The target is a RiboL-PSP-HEPN domain-containing protein from Pasteurellaceae.

Target sequence: MTNKTKSYKGVIKTYDELPDEIKKFFRYAPNLIKAYPFEVVIAYLFIKIEEAQNRALYGGIIKLHKADTGVTKNIIEYEHLTREGFKNLYRNIFGKALPNHIVKKLEFAEKVRDKTIHGKDVSDSDLRKAICNCFSYAESMNTEIDKIAKFKPFGSMQGFKGRATPTMTTKTTQWLLKGFGFSVRR

Starting minibinder sequence: MTDEELEEVIFKLVKAALRNHRAVIKNPGLTKEELDELVKSLEKELKDIIDEYVSEENPEFKKEAKDFAERLVNQFKIFVNN

This is the structural model for those sequences.
Amino acid sequence: MTNKTKSYKGVIKTYDELPDEIKKFFRYAPNLIKAYPFEVVIAYLFIKIEEAQNRALYGGIIKLHKADTGVTKNIIEYEHLTREGFKNLYRNIFGKALPNHIVKKLEFAEKVRDKTIHGKDVSDSDLRKAICNCFSYAESMNTEIDKIAKFKPFGSMQGFKGRATPTMTTKTTQWLLKGFGFSVRR
Amino acid sequence: MTDEELEEVIFKLVKAALRNHRAVIKNPGLTKEELDELVKSLEKELKDIIDEYVSEENPEFKKEAKDFAERLVNQFKIFVNN
Repeated sequence: MTNKTKSYKGVIKTYDELPDEIKKFFRYAPNLIKAYPFEVVIAYLFIKIEEAQNRALYGGIIKLHKADTGVTKNIIEYEHLTREGFKNLYRNIFGKALPNHIVKKLEFAEKVRDKTIHGKDVSDSDLRKAICNCFSYAESMNTEIDKIAKFKPFGSMQGFKGRATPTMTTKTTQWLLKGFGFSVRR
Repeated sequence: MTDEELEEVIFKLVKAALRNHRAVIKNPGLTKEELDELVKSLEKELKDIIDEYVSEENPEFKKEAKDFAERLVNQFKIFVNN
């Protein structure tokens, strides 16, 4: 038995206590935690978080503003989000900033991820905390967005599959998204 | 494909991306042209992994793996441009 095996029990417990939709969204996390270096787990989680952040922006635009779905999807896929870029777009779309306690949950994990990319030594404790902060972030984001717009970006996106045609035209959608701060090409 | 096979594909994709990040860090004198070639090389490597290990019989997972790989390439692009 390695120390790595003992170190992972608390992280697995945290995963197991997540809502089912979040566990399904991160379905590969528990076996990656058990069998692979934590830097691999963190890389996986941040890819999934980026996916969910894009879903949050998309869902907010569609649910709150009833924009054209095709134009919105195209523009979001083209946008390269920074940390500040996501927060600014979220505020413009949802009408209020992300609560600080949600933002702070991800900041520590981002610092740890940056260290792993640079090949710096990071303690197992910090790696485990970063992983658990990603799980907590996902839970808090789902709770906040479900309250505002009735969808969960870390999940199946129930309420969006089979959504009816939007009422907004493609031209109006492009104008709206440019006003939110997206890069819209002519 | 079994869950273990799918997880191994995710590991292969992430491992390739991390290796390329660390190669850039270890070689700080790379030109912009060399960095652009590394981005193209990573994109090709991730595509080759998916084509080799994910059968067309798993179209939903193949789409998921392709989307995941595209995000890995985009993160690497941001990394080399900073």

Nothing here has been measured; all structures and effects on binding are computed.

Trial 1 changes Q to W at position 75, in the binder's third helix, where the glutamine rests against target I47. With this substitution, the binder is predicted to bind less avidly, and the starting sequence remains the working design. The variant has no reliable placement on the target, so its contacts cannot be read. The indole may be too bulky for the site.

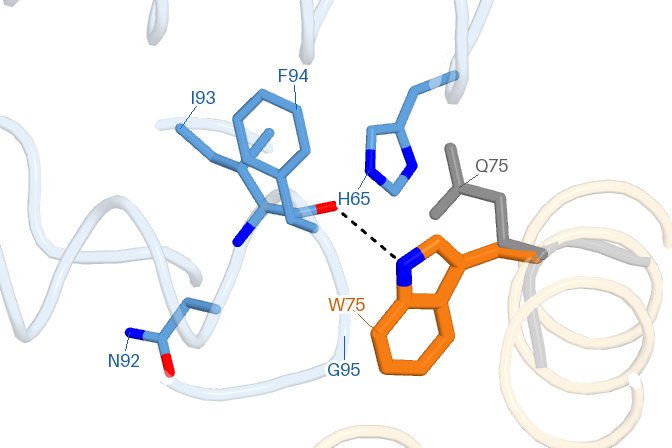
Q to W at position 75, with the old binder laid onto the new pose, the old side chain in gray, the new in orange, and target H65, N92, I93, F94 and G95 in blue. Throughout, dashed lines are the polar contacts of just the one model drawn; the text goes by what most predictions agree on, which may be fewer bonds.

Trial 2 changes H to Y at position 21, in the first helix, where the histidine lies against target I117. The substitution is expected to impair binding and is dropped. The bound arrangement is uncertain, though tyrosine's length or its hydroxyl could be hard to accommodate here.

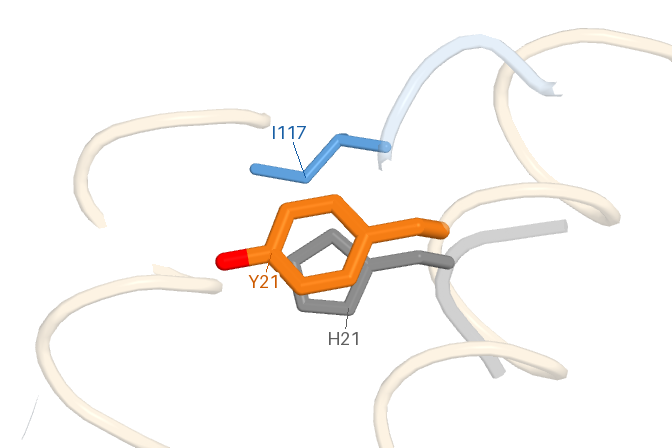
H to Y at position 21, with target I117.

Trial 3 combines L to N at position 18 with F to W at position 79. The leucine grazes target E39 and V40, and the phenylalanine meets target I117. Carrying both, the binder is weaker in predicted binding than the working design, which stands. No dependable pose emerges, and either added polarity at 18 or added bulk at 79 could be responsible.

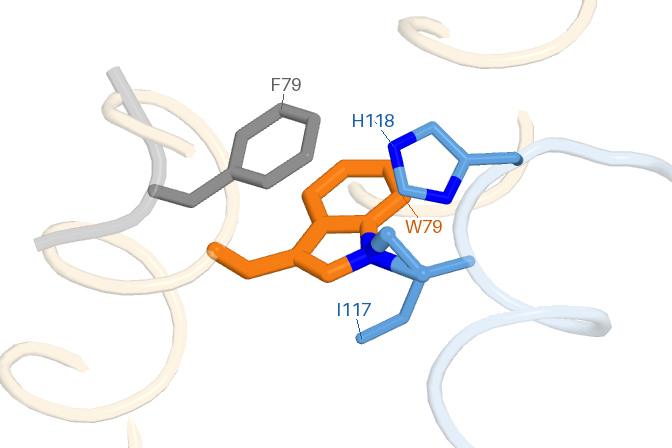
F to W at position 79, with target I117 and H118.

Trial 4 makes V to R at position 14 and F to R at position 68. The valine touches target V40, and the phenylalanine covers target Y44 and I47. The computed direction for binding is downward, and neither is kept. The complex is not modelled with confidence. Charged groups probably suit this nonpolar surface poorly, but their separate effects are unknown.

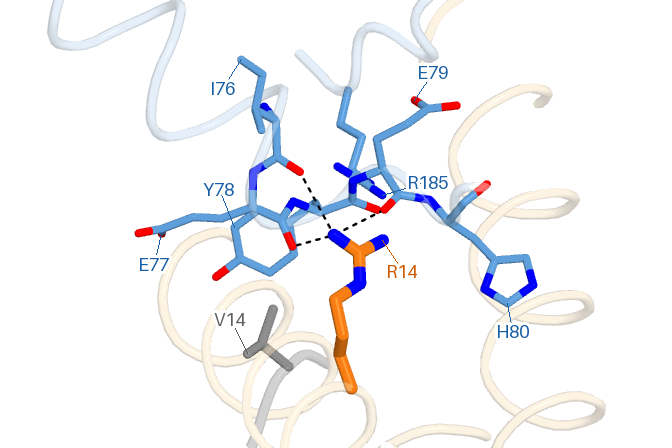
V to R at position 14, with the old binder laid onto the new pose and target I76 through H80 and R185 drawn.

Trial 5 changes I to A at position 25, where the isoleucine contacts target I117 and H118. With alanine, the binder is predicted to bind far more avidly, and this becomes the working design. A25 touches only H118. Elsewhere, binder R22 now reaches target G119, while binder E64 and Q75 gain hydrogen bonds to target Y28 and R113, respectively. Removing a branched side chain may let the helices settle more closely onto the target.

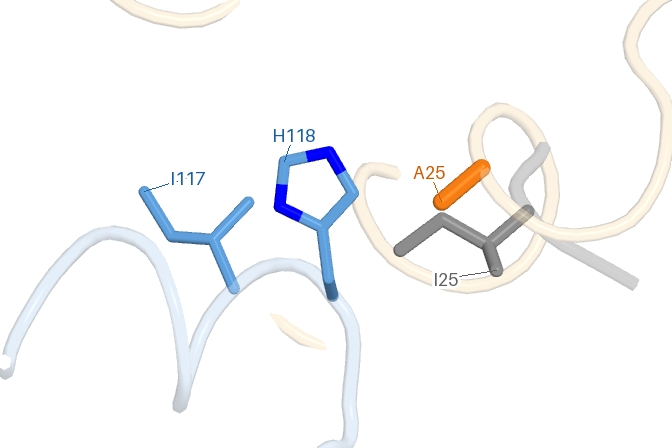
I to A at position 25, with target I117 and H118.

Trial 6 pairs R to N at position 22 with Q to W at position 75. On the target, the arginine forms a salt bridge with E39, hydrogen-bonds to the T116 backbone and touches G119; the glutamine lies on I47 and hydrogen-bonds to E50 and R113. The pair is expected to impair binding severely and is discarded. No trustworthy pose results. Asparagine is probably too short to replace arginine, and tryptophan cannot reproduce glutamine's hydrogen bonding, so both may contribute.

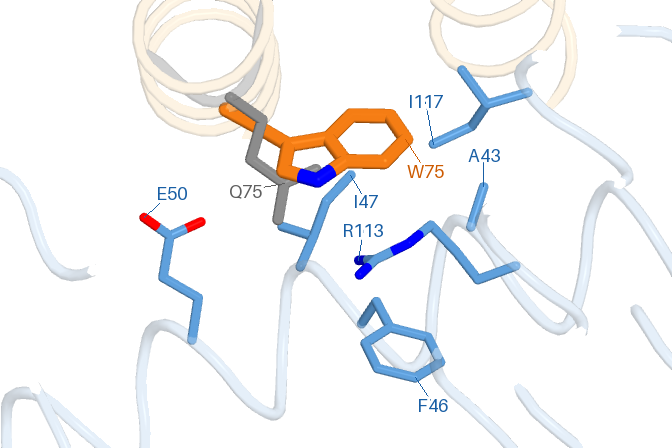
Q to W at position 75, with target A43, F46, I47, E50, R113 and I117.

Trial 7 changes R to F at position 71, where the arginine runs along target I47 and E51. Carrying phenylalanine, the binder falls far below the working design in predicted binding, so arginine stays. The variant's placement is unclear. A nonpolar ring plausibly makes a poor neighbor for the target's acidic E51 and E50, the latter being the arginine's salt-bridge partner in the starting design.

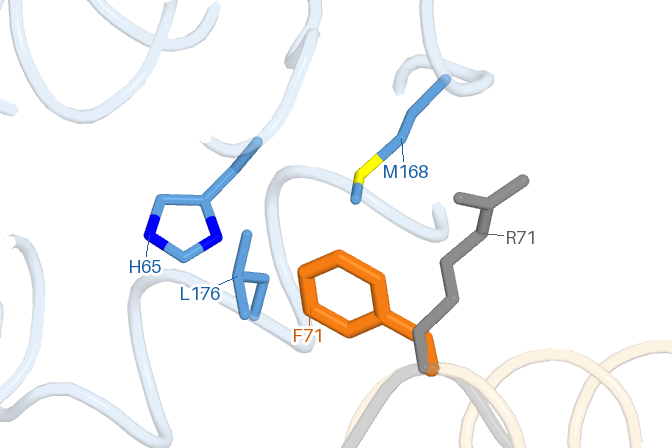
R to F at position 71, with the old binder laid onto the new pose and target H65, M168 and L176 drawn.

Trial 8 changes F to I at position 11, whose ring sits against target Y36 and V40. Predicted binding moves sharply downward, and phenylalanine is retained. I11 touches target L32 and Y36 but leaves V40. Binder I10 also loses target Y44, binder E64 stops leaning on target Y28, and the salt bridge from binder R22 to target E39 breaks. Such scattered losses suggest that the broad ring helps seat the whole binder.

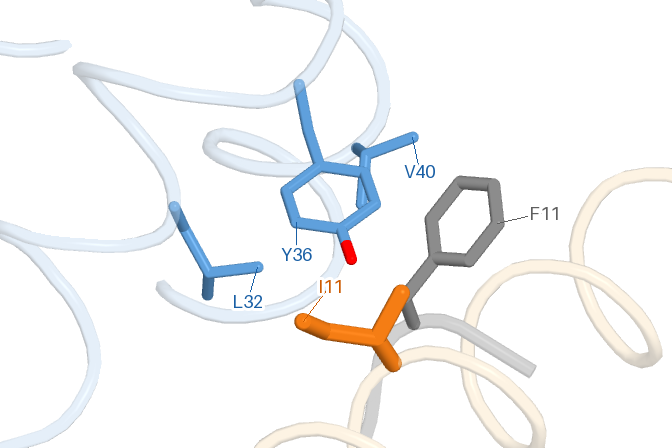
F to I at position 11, with target L32, Y36 and V40.

Trial 9 joins R to Q at position 71 with I to Y at position 78. The arginine contacts target I47 and E51, and the isoleucine target H80. With both substitutions, the binder is modelled to bind far less avidly, and the pair is set aside. Q71 keeps only I47, while Y78 touches H80 and target T82. Binder L6 and E7 lose target Y28, and binder I10 loses target Y44. Removal of the positive charge is a plausible cause, consistent with trial 7, but is not isolated here.

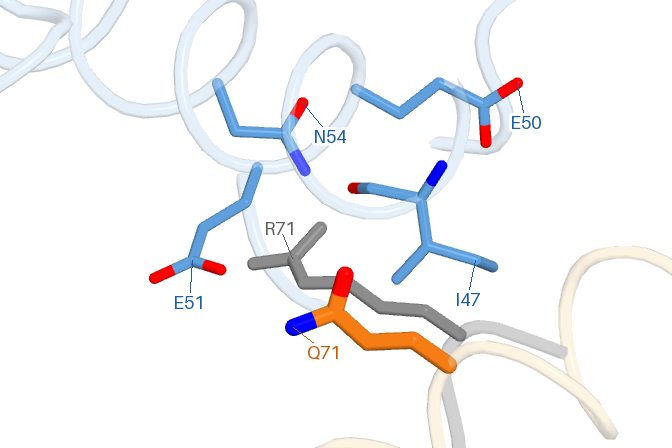
R to Q at position 71, with target I47, E50, E51 and N54.

Trial 10 makes F to M at position 11 and N to L at position 74. The phenylalanine meets target Y36 and V40, and the asparagine target H80. Together they are expected to impair binding greatly, and neither is carried forward. The pose is too uncertain to interpret. Losing the ring may matter as in trial 8, although the leucine could share the blame.

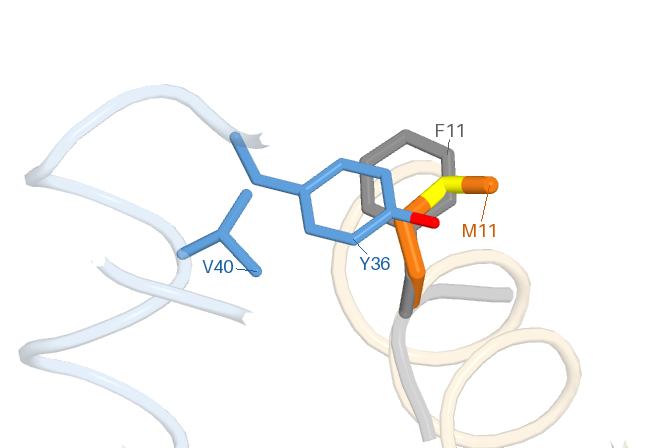
F to M at position 11, with target Y36 and V40.

Trial 11 changes E to K at position 4, where the glutamate has no consistent partner on the target. Carrying lysine, the binder is improved in predicted binding and becomes the working design. K4 only brushes target Y36, and binder I10 loses its contacts with target Y28 and Y44. These contacts do not explain the gain; a longer-range effect of reversing a charge on this acidic stretch of the binder is possible.

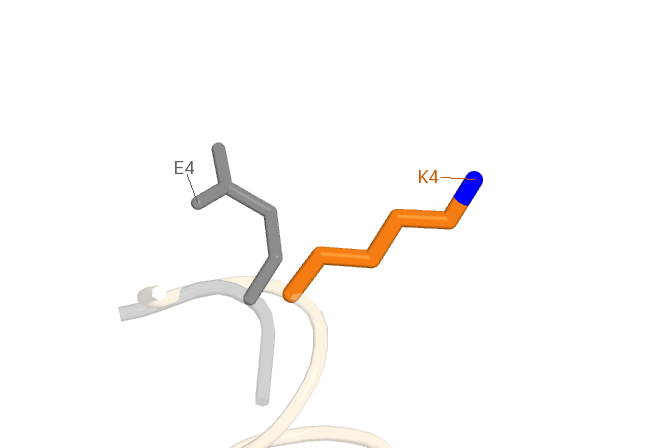
E to K at position 4, with no target residue near enough to draw.

Trial 12 combines L to M at position 6 with I to Y at position 78. The leucine rests on target Y28, and the isoleucine on target H80. The computed direction for binding is steeply upward, and both enter the working design. M6 stays on Y28, while Y78 shifts to target T82. Binder D3 and I10 gain contact with Y28 as binder F61 loses it, and binder E7 reaches target L32. Flexible methionine may allow a better fit around Y28, but neither substitution can be credited alone. Tyrosine at 78 is evidently tolerated here, which points further toward position 71 as the trouble in trial 9.

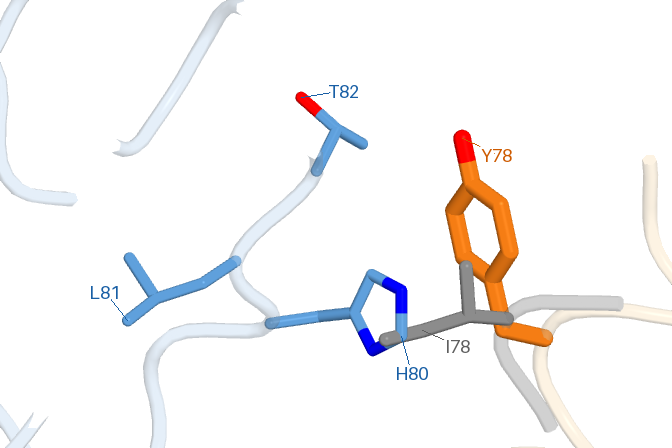
I to Y at position 78, with target H80, L81 and T82.

Trial 13 changes H to F at position 21, still beside target I117. With phenylalanine, the binder is predicted to bind about as before, so histidine stays. F21 preserves the I117 contact, though binder R71 loses a hydrogen bond to target N54. Histidine's polar atoms appear dispensable. The contrast with trial 2 may reflect tyrosine's hydroxyl, but the surrounding sequence also differs.

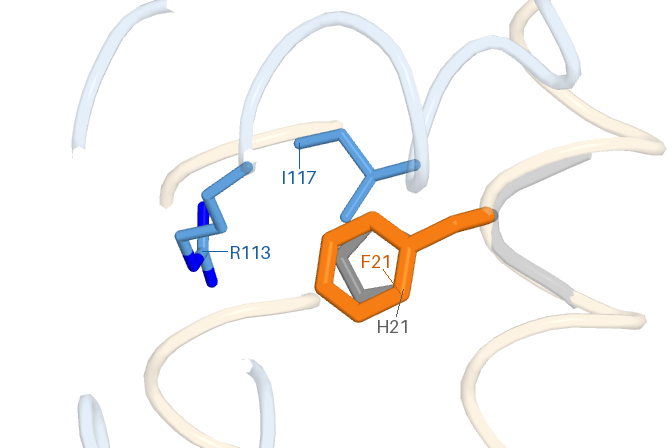
H to F at position 21, with target R113 and I117.

Trial 14 changes A to D at position 25, where the alanine touches target H118. The substitution is expected to make little difference to binding and is not adopted. D25 keeps that contact and adds a hydrogen bond to H118, while binder F79 parts from target I117. Gain and loss may cancel. Both alanine and aspartate seem to fit where the bulkier isoleucine fits less well.

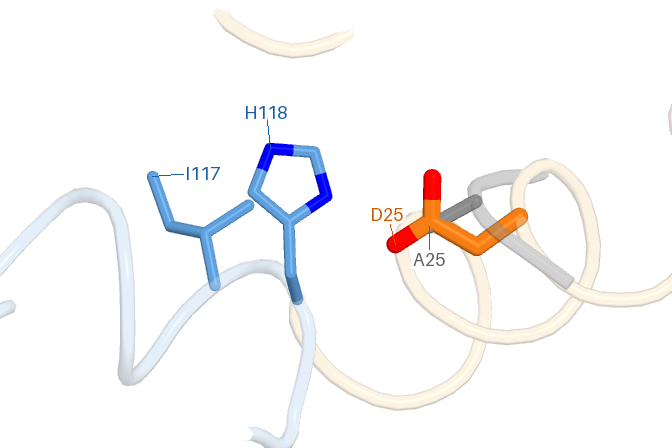
A to D at position 25, with target I117 and H118.

Trial 15 changes Y to L at position 78, where the tyrosine lies against target T82. Carrying leucine, the binder is essentially unchanged in predicted binding, and the working design keeps tyrosine. L78 meets target H80, as binder N74 now does too. The site apparently needs no aromatic ring, so the gain in trial 12 is unlikely to depend on the T82 contact.

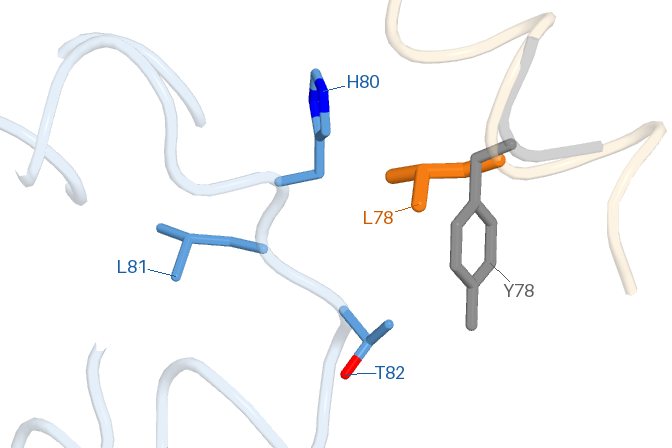
Y to L at position 78, with target H80, L81 and T82.

The best design overall is that of trial 12, with E to K at position 4, L to M at position 6, I to A at position 25 and I to Y at position 78. It ranks far above the start in predicted binding, and its interface is modelled with confidence.

Final sequence: MTDKEMEEVIFKLVKAALRNHRAVAKNPGLTKEELDELVKSLEKELKDIIDEYVSEENPEFKKEAKDFAERLVNQFKYFVNN

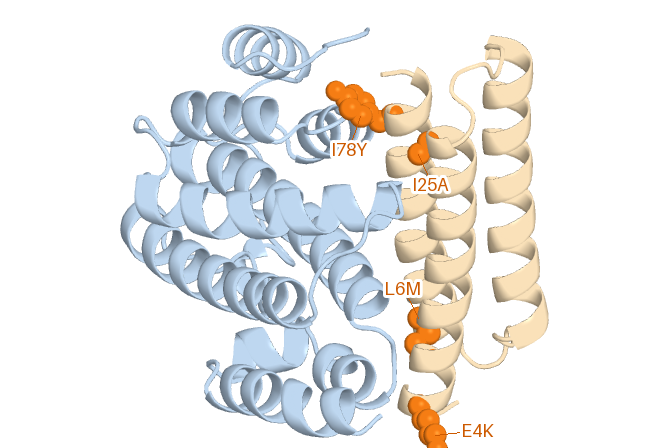
The final complex, with the target in pale blue, the binder in pale orange, and side chains that differ from the start as orange spheres.

The predictions favor a binder that lays two helices across the target, with a nonpolar center and polar anchors around it. In the center, binder F11 and V14 cover the target's Y36, V40 and A43 patch, and binder F68 and L72 cover its Y44 and I47 patch. The aromatic ring at 11 has the clearest support. The anchors are an arginine at 22 facing target E39, an arginine at 71 facing target E50 and E51, and a glutamine at 75 reaching target R113, although position 22 is never varied alone.

At one end, binder M6, I10 and E64 gather around target Y28, and lysine is preferred to glutamate at nearby position 4. At the other, target I117 and H118 are suited by histidine or phenylalanine at 21, a small residue at 25 and phenylalanine at 79, while position 78 accepts tyrosine or leucine. The predictions disfavor isoleucine at 25, tyrosine at 21, tryptophan at 75, and loss of the ring at 11 or the charge at 71. On the evidence of paired substitutions only, they also argue against putting charged or polar side chains at the nonpolar positions 14, 18 and 68.